Shaping a nanobody against an Arenibaculum ribbon-helix-helix protein

The starting design is a 116-residue nanobody that sets all three of its binding loops, the CDRs, against a ribbon-helix-helix domain-containing protein from Arenibaculum sp. Nothing here has been made or tested: the structures and binding effects are all computed.

Target: MTDPAREDGVRMPRSANPQSQVTRTVVVRGHRTSIRMESVFWHLIESISTTEGLGVDDLLSEIDARRGQLTLTAAVRVFAVTYFKDAPPPR

Starting nanobody: QVQLVESGGGLVQPGGRLRLSCAASGFTFRNAWMQWYRQSPGTERELVAAIIILVGVTDYGDSVKGRFTISRDNAKTTVYLEMNSLKPEDTATYYCSAWYRARDYWGRGTQVTVSS

Predicted starting complex, target first:
Amino acid sequence: MTDPAREDGVRMPRSANPQSQVTRTVVVRGHRTSIRMESVFWHLIESISTTEGLGVDDLLSEIDARRGQLTLTAAVRVFAVTYFKDAPPPR
Amino acid sequence: QVQLVESGGGLVQPGGRLRLSCAASGFTFRNAWMQWYRQSPGTERELVAAIIILVGVTDYGDSVKGRFTISRDNAKTTVYLEMNSLKPEDTATYYCSAWYRARDYWGRGTQVTVSS
Repeated sequence: MTDPAREDGVRMPRSANPQSQVTRTVVVRGHRTSIRMESVFWHLIESISTTEGLGVDDLLSEIDARRGQLTLTAAVRVFAVTYFKDAPPPR
Repeated sequence: QVQLVESGGGLVQPGGRLRLSCAASGFTFRNAWMQWYRQSPGTERELVAAIIILVGVTDYGDSVKGRFTISRDNAKTTVYLEMNSLKPEDTATYYCSAWYRARDYWGRGTQVTVSS
């Protein structure tokens, strides 16, 4: 048993909780990778993806290219927060 | 309208220093991810430095690490690039960019020429 979700012989709580870590396999800048983060951030990324007309993989690729020394998950969280934190500028 | 205005470029001798400024307006500066890029004729545009404004996390292209420093002034909505120990290879047009709400915005660029 190598799955961390089953540590100590106790099954992990339901992954549907907003605080639950959810793993998705995605393609980031041409590389298949697995990302684990809170389900609420997956929902926010999907919402931004829809609004901006970018696929989830493309949006994650844009974040990855600009994350610098942050991990990809940390960068995703910062990006999502700053996206929703403010109104867009006037057009 | 989003505006990014670069300034501070010029002619400098090798080993010299310059400071570039990028004055930003028309968006919430704190929520942007800001970058400096550069491009010489016949080459691809390359990332020089980046800063995630909200958290102050920075990154640098390998060729400029230890010589260049990116910083920001939130009150002036301005990003700086401090360039030290300049080399002829640093000769390029330097562009400020903003990534804001998943969109890219670019300044017109400022020329830096390093020549003996």

Numbering runs sequentially along each chain, not by an antibody scheme. The nanobody's Trp33 (CDR1) and Trp99 (CDR3) lie on a helical patch that includes target Ile63, Arg66 and Phe79. CDR2 reaches target Thr82 and the loop from Gly68 to Leu70, while binder Arg103 and Asp104 form salt bridges with target Glu52 and Arg66. Every substitution below is in the nanobody, and each design is compared with the parent, the best design so far.

Does changing asparagine 31 to threonine and tryptophan 33 to isoleucine give tighter predicted binding than the parent?

Result: No, weaker. Thr31 rests on target Thr82 as the asparagine did. But where Trp33 covered target Ile63, Arg66, Ala75 and Phe79, isoleucine reaches only Arg66. Losing the broad ring is the likelier cause.

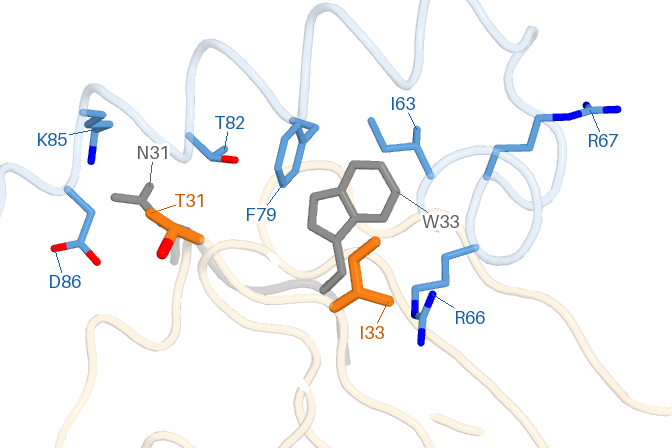
Positions 31 (asparagine to threonine) and 33 (tryptophan to isoleucine) near target Ile63, Arg66, Phe79 and Thr82, with old side chains gray, new ones orange and target residues blue. Throughout, dashed lines are the polar contacts of just the one model drawn; the text goes by what most predictions agree on, which may be fewer bonds.

Before arginine 103 to isoleucine and tyrosine 105 to arginine go on an order sheet, are they expected to hurt binding?

Result: Yes, predicted binding suffers. Isoleucine cannot replace the salt bridge to target Glu52 and only grazes that residue, a plausible reason for the drop. Position 105 has no lasting contact in either form.

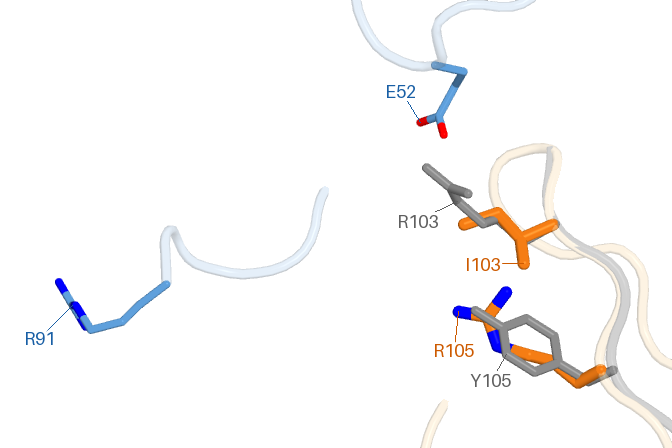
Arginine 103 to isoleucine and tyrosine 105 to arginine, with target Glu52 and Arg91.

Do arginine 30 to glutamate and alanine 102 to isoleucine raise, lower or preserve predicted binding?

Result: They raise it, and this design becomes the parent. Arg30 hardly met target Lys85, a like charge, whereas Glu30 forms a salt bridge with it, and binder Asn31 now touches it too. Ile102 keeps alanine's contacts with target Glu52 and Phe79 while offering more nonpolar surface. Either substitution could be responsible.

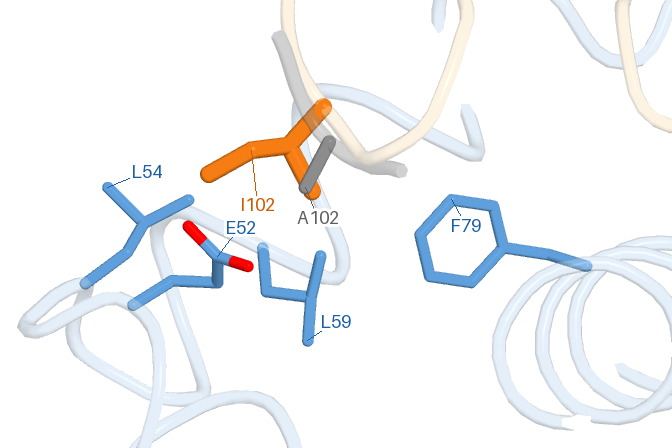
Alanine 102 to isoleucine, with target Glu52, Leu54, Leu59 and Phe79.

With aspartate 59 to glutamate and isoleucine 102 to phenylalanine, is the nanobody predicted to bind more tightly?

Result: No, far less tightly. Position 59 stays against target Gly68. Phe102 adds target Leu54, Leu59 and Glu62 to its neighbors, so touching more is no guarantee of improvement. The ring may crowd the site, though the longer Glu59 could share the blame.

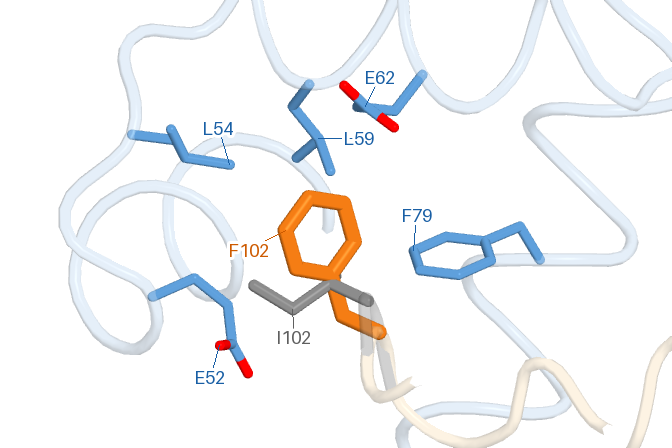
Isoleucine 102 to phenylalanine, with target Glu52, Leu54, Leu59, Glu62 and Phe79.

Is there a predicted cost to changing tryptophan 99 to isoleucine and tyrosine 100 to threonine?

Result: Yes, a large one. In the parent, Trp99 spans target Glu62, Ile63, Arg66 and Phe79, and Tyr100 hydrogen-bonds to target Asp86. The new design cannot be placed reliably on the target, so its contacts are unknown. Removing both rings may strip CDR3 of its footing.

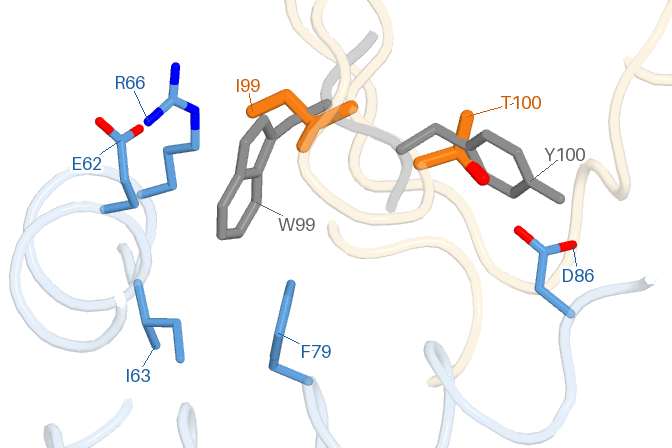
Tryptophan 99 to isoleucine and tyrosine 100 to threonine, with target Glu62, Ile63, Arg66, Phe79 and Asp86.

What does arginine 103 to tyrosine do to predicted binding?

Result: It preserves it, and the parent stays. The salt bridge to target Glu52 becomes a hydrogen bond, and binder Arg101 takes up a salt bridge with that glutamate. Glu52 thus keeps polar partners, which may be why tyrosine is tolerated where the isoleucine design fell back.

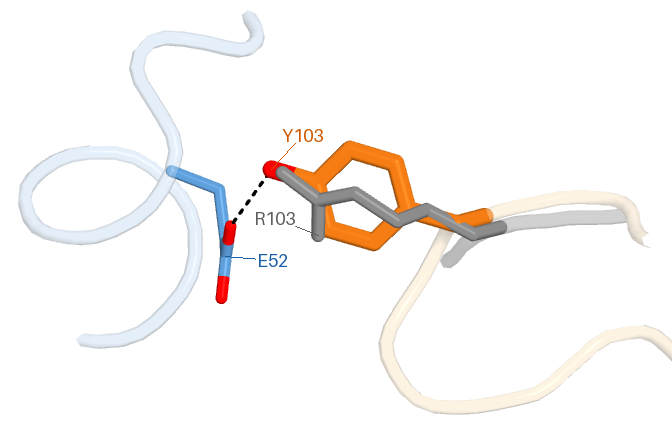
Arginine 103 to tyrosine, with target Glu52.

Do isoleucine 52 to tyrosine and leucine 54 to serine tighten binding in the model?

Result: No, they loosen it. Position 52 leaves target Leu70 to lie on Val78 and hydrogen-bond to Thr82, while the small Ser54 gives up most of leucine's contact with Thr82. Binder Glu30 also loses its salt bridge. The new hydrogen bond apparently cannot make up for these losses.

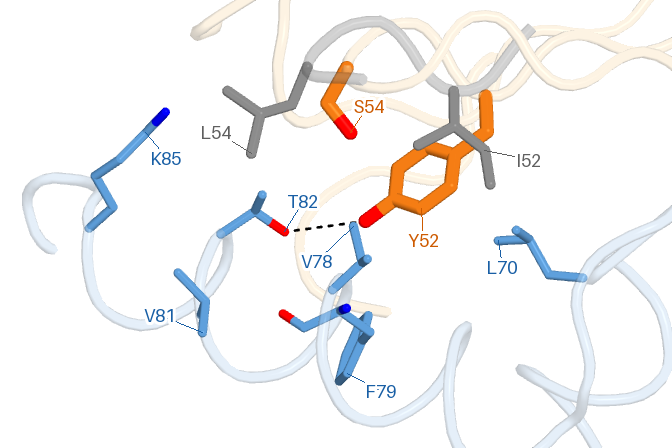
Isoleucine 52 to tyrosine and leucine 54 to serine, with target Leu70, Val78, Thr82 and Lys85.

Would isoleucine 102 to asparagine, together with arginine 103 to tyrosine, harm predicted binding?

Result: Yes, badly. Asn102 keeps target Glu52 but loses Phe79, and Tyr103 only brushes Glu52, where arginine made a salt bridge. Since Tyr103 alone is neutral, suspicion falls on the polar asparagine, which suits an aromatic neighbor poorly.

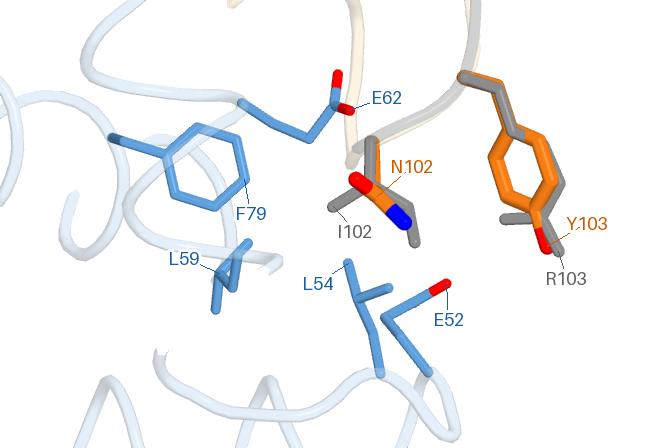
Isoleucine 102 to asparagine and arginine 103 to tyrosine, with target Glu52, Leu59 and Phe79.

Does valine 57 to serine move predicted binding up, down or not at all?

Result: Up, making this the new parent. Both side chains sit against target Leu70, and binder Asn31 loses a hydrogen bond to the backbone of target Thr82. The contacts do not explain the gain.

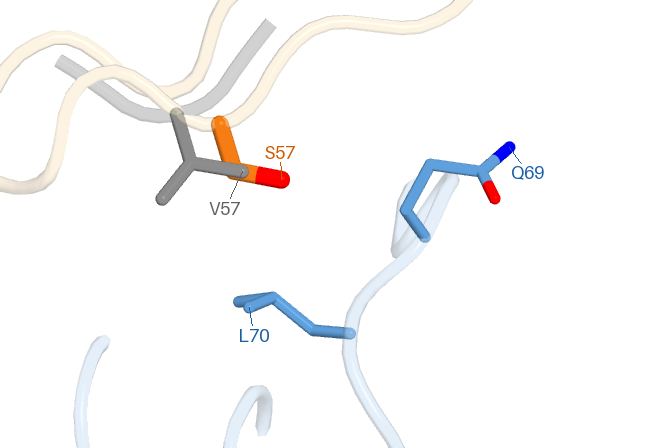
Valine 57 to serine, with target Gln69 and Leu70.

Is the threonine 28 to tryptophan design predicted to hold the target more tightly than its parent?

Result: No, less tightly. Thr28 touches and hydrogen-bonds to target Asp86, while tryptophan lies on Ala87 and Pro88 instead. Binder Asn31 regains its bond to the target backbone, but a bulky ring seems a poor trade at this spot.

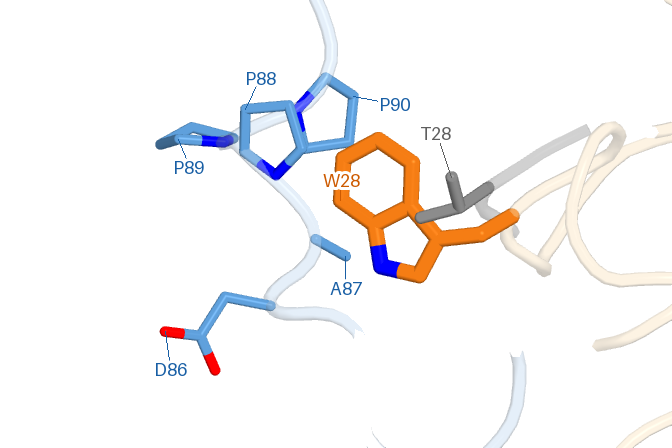
Threonine 28 to tryptophan, with target Asp86, Ala87 and Pro88.

Before ordering isoleucine 52 to valine with tryptophan 99 to phenylalanine, should we expect binding to suffer?

Result: Yes, it is predicted to weaken. Val52 still meets target Leu70. Phe99 keeps target Glu62, Arg66 and Phe79 but misses Ile63, suggesting that the smaller ring underfills the site, even as binder Ile102 picks up contacts nearby. The shorter Val52 may also contribute.

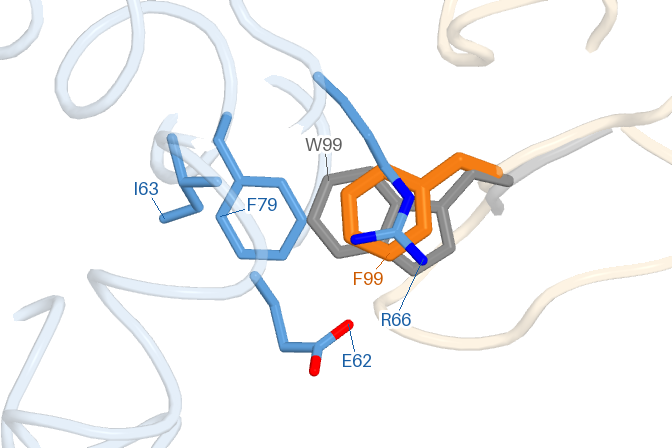
Tryptophan 99 to phenylalanine, with target Glu62, Ile63, Arg66 and Phe79.

Does isoleucine 102 to valine raise, lower or preserve computed affinity?

Result: It preserves it, so the parent is unchanged. Valine retains target Glu52 and Phe79 and adds Leu59, while binder Asp104 comes near the like-charged target Glu62. Either branched nonpolar side chain appears to fit.

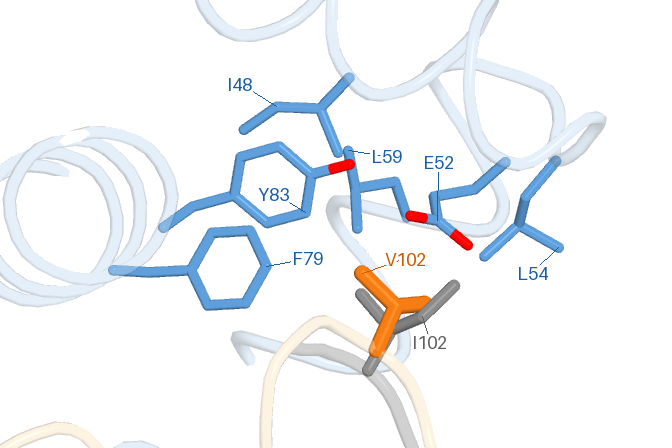
Isoleucine 102 to valine, with target Glu52, Leu59 and Phe79.

Do isoleucine 52 to proline and leucine 54 to phenylalanine strengthen predicted binding?

Result: No, they weaken it. Pro52 stays on target Leu70, and position 54 shifts from target Thr82 to Val78. Farther off, CDR1 loses its hydrogen bond from Thr28, its salt bridge from Glu30 and its contact with target Ile63. Proline restricts the backbone and may be reseating the loops, though the pair cannot be separated here.

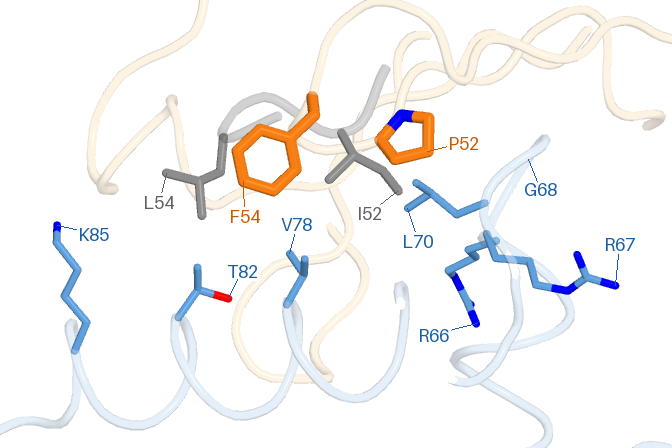
Isoleucine 52 to proline and leucine 54 to phenylalanine, with target Leu70, Val78 and Thr82.

Does valine 55 to tryptophan hurt binding in the model?

Result: Yes, predicted binding drops. Like valine, tryptophan merely skims target Val78, so the bulk buys no packing. Binder Asp59 also loses its hydrogen bond to target Gln69, which may account for the decline.

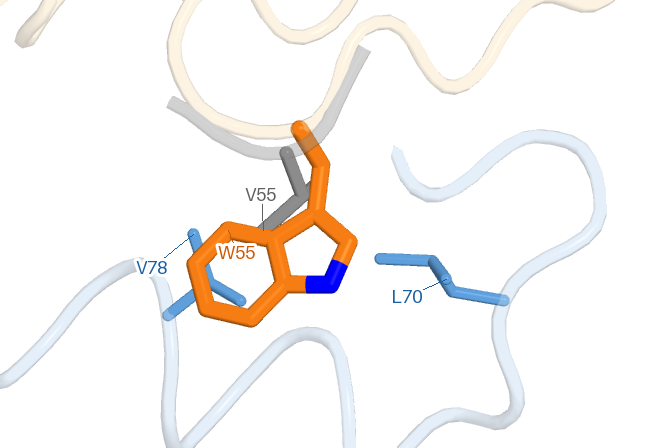
Valine 55 to tryptophan, with target Leu70 and Val78.

How do isoleucine 53 to valine and isoleucine 102 to valine affect predicted binding?

Result: They leave it about level, and neither is kept. Position 53 has no consistent target contact before or after, so trimming it probably matters little. Val102 again adds target Leu59 to Glu52 and Phe79.

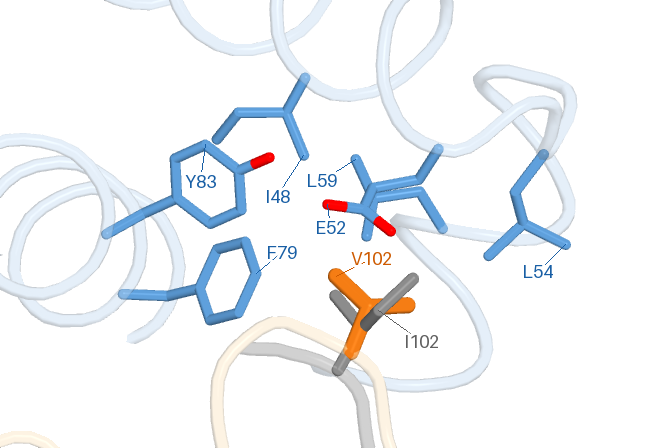
Isoleucine 102 to valine, with target Glu52, Leu54, Leu59 and Phe79.

Is binding modelled as tighter with asparagine 31 to glutamine and arginine 101 to leucine?

Result: No, as much weaker. Asn31 rested on target Thr82 and Lys85 and hydrogen-bonded to Asp86, whereas the longer glutamine bonds to the backbone of Thr82, Tyr83 and Lys85. Leu101 still touches target Tyr83 but cannot make arginine's hydrogen bond to its backbone. Binder Thr28 loses Asp86 as well, so the polar network here seems sensitive to reach and geometry.

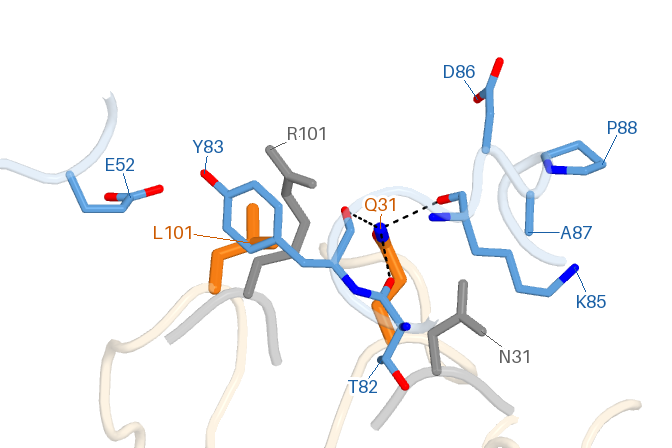
Asparagine 31 to glutamine and arginine 101 to leucine, with target Thr82, Tyr83, Lys85 and Asp86.

Would ordering valine 55 to isoleucine with isoleucine 102 to valine mean giving up predicted affinity?

Result: No, the pair is essentially neutral and the parent stands. Position 55 goes from skimming target Val78 to resting on Leu70, but binder Ser57 loses Leu70, so the changes may cancel. Val102 makes the same contacts as before.

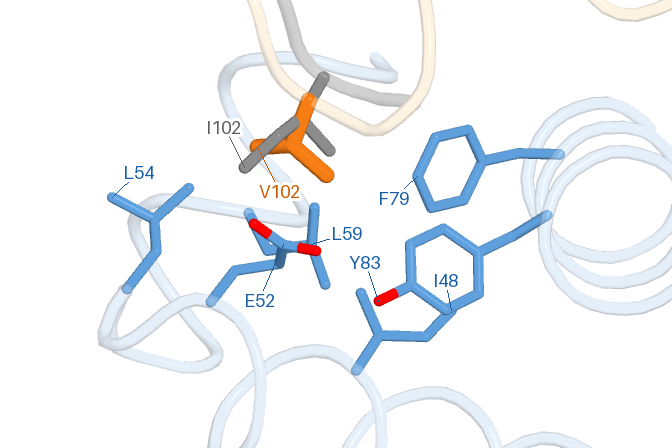
Isoleucine 102 to valine, with target Ile48, Glu52, Leu59 and Phe79.

Do threonine 28 to serine and tyrosine 100 to isoleucine lift, lower or maintain predicted binding?

Result: They maintain it, and neither is carried forward. Both hydrogen bonds to target Asp86 disappear, with Ser28 only just reaching it and Ile100 making no regular contact. New packing by binder Asn31 on Asp86, and by Trp33 and Val55 on target Val78, may compensate. Tyr100 looks replaceable, which points to Trp99 in the earlier loss of both rings.

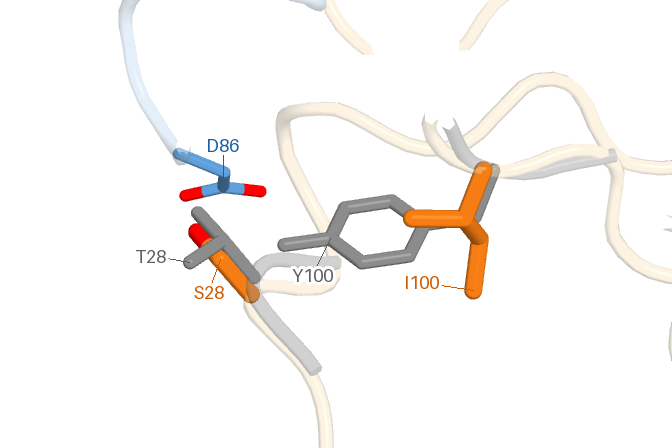
Threonine 28 to serine and tyrosine 100 to isoleucine, with target Asp86.

Do leucine 54 to phenylalanine and glycine 56 to aspartate give tighter predicted binding?

Result: Yes, tighter, and both are kept. Phe54 holds leucine's contact with target Thr82 and extends to Lys85, whose long side chain can lie against a ring. Binder Ile52 gains target Arg67, and Val55 settles on target Val78. Position 56 has no stable contact either way but could shape the loop. Since Phe54 also appears in the weaker Pro52 design, any benefit from it seems to depend on its neighbors.

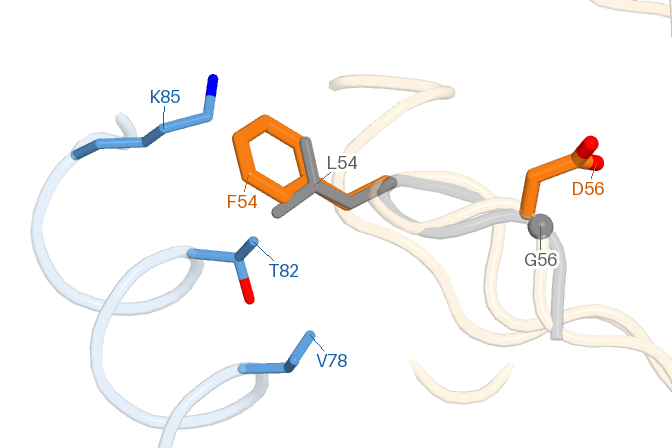
Leucine 54 to phenylalanine and glycine 56 to aspartate, with target Val78, Thr82 and Lys85.

That design is the best overall, with a confidently modelled interface and far better predicted binding than the start. It carries arginine 30 to glutamate, leucine 54 to phenylalanine, glycine 56 to aspartate, valine 57 to serine and alanine 102 to isoleucine.

Final nanobody: QVQLVESGGGLVQPGGRLRLSCAASGFTFENAWMQWYRQSPGTERELVAAIIIFVDSTDYGDSVKGRFTISRDNAKTTVYLEMNSLKPEDTATYYCSAWYRIRDYWGRGTQVTVSS

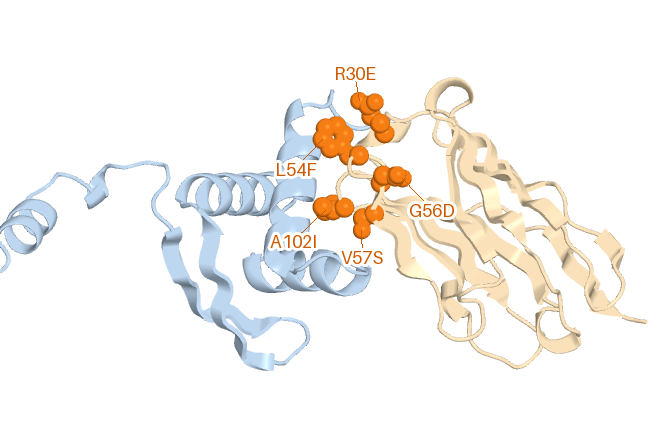
The whole final complex, with the target pale blue, the nanobody pale orange and side chains that differ from the start as orange spheres.

The predictions favor a binder that covers target Ile63, Arg66 and Phe79 with tryptophans at 33 and 99, and sets isoleucine or valine at 102 beside Phe79. Around that core, they favor matched polar partners: Glu30 for target Lys85, arginine or tyrosine at 103 for Glu52, and Asn31 and Arg101 along the stretch from Thr82 to Asp86. In CDR2 they favor Ile52 and Ser57 against target Leu70, and Phe54, accompanied by Asp56, over target Thr82 and Lys85.

The models argue against tryptophan at 28 or 55. More tentatively, because these substitutions come in pairs, they also disfavor shrinking either core tryptophan, replacing Ile52, putting an aromatic or polar side chain at 102, and placing nonpolar residues at 101 or 103.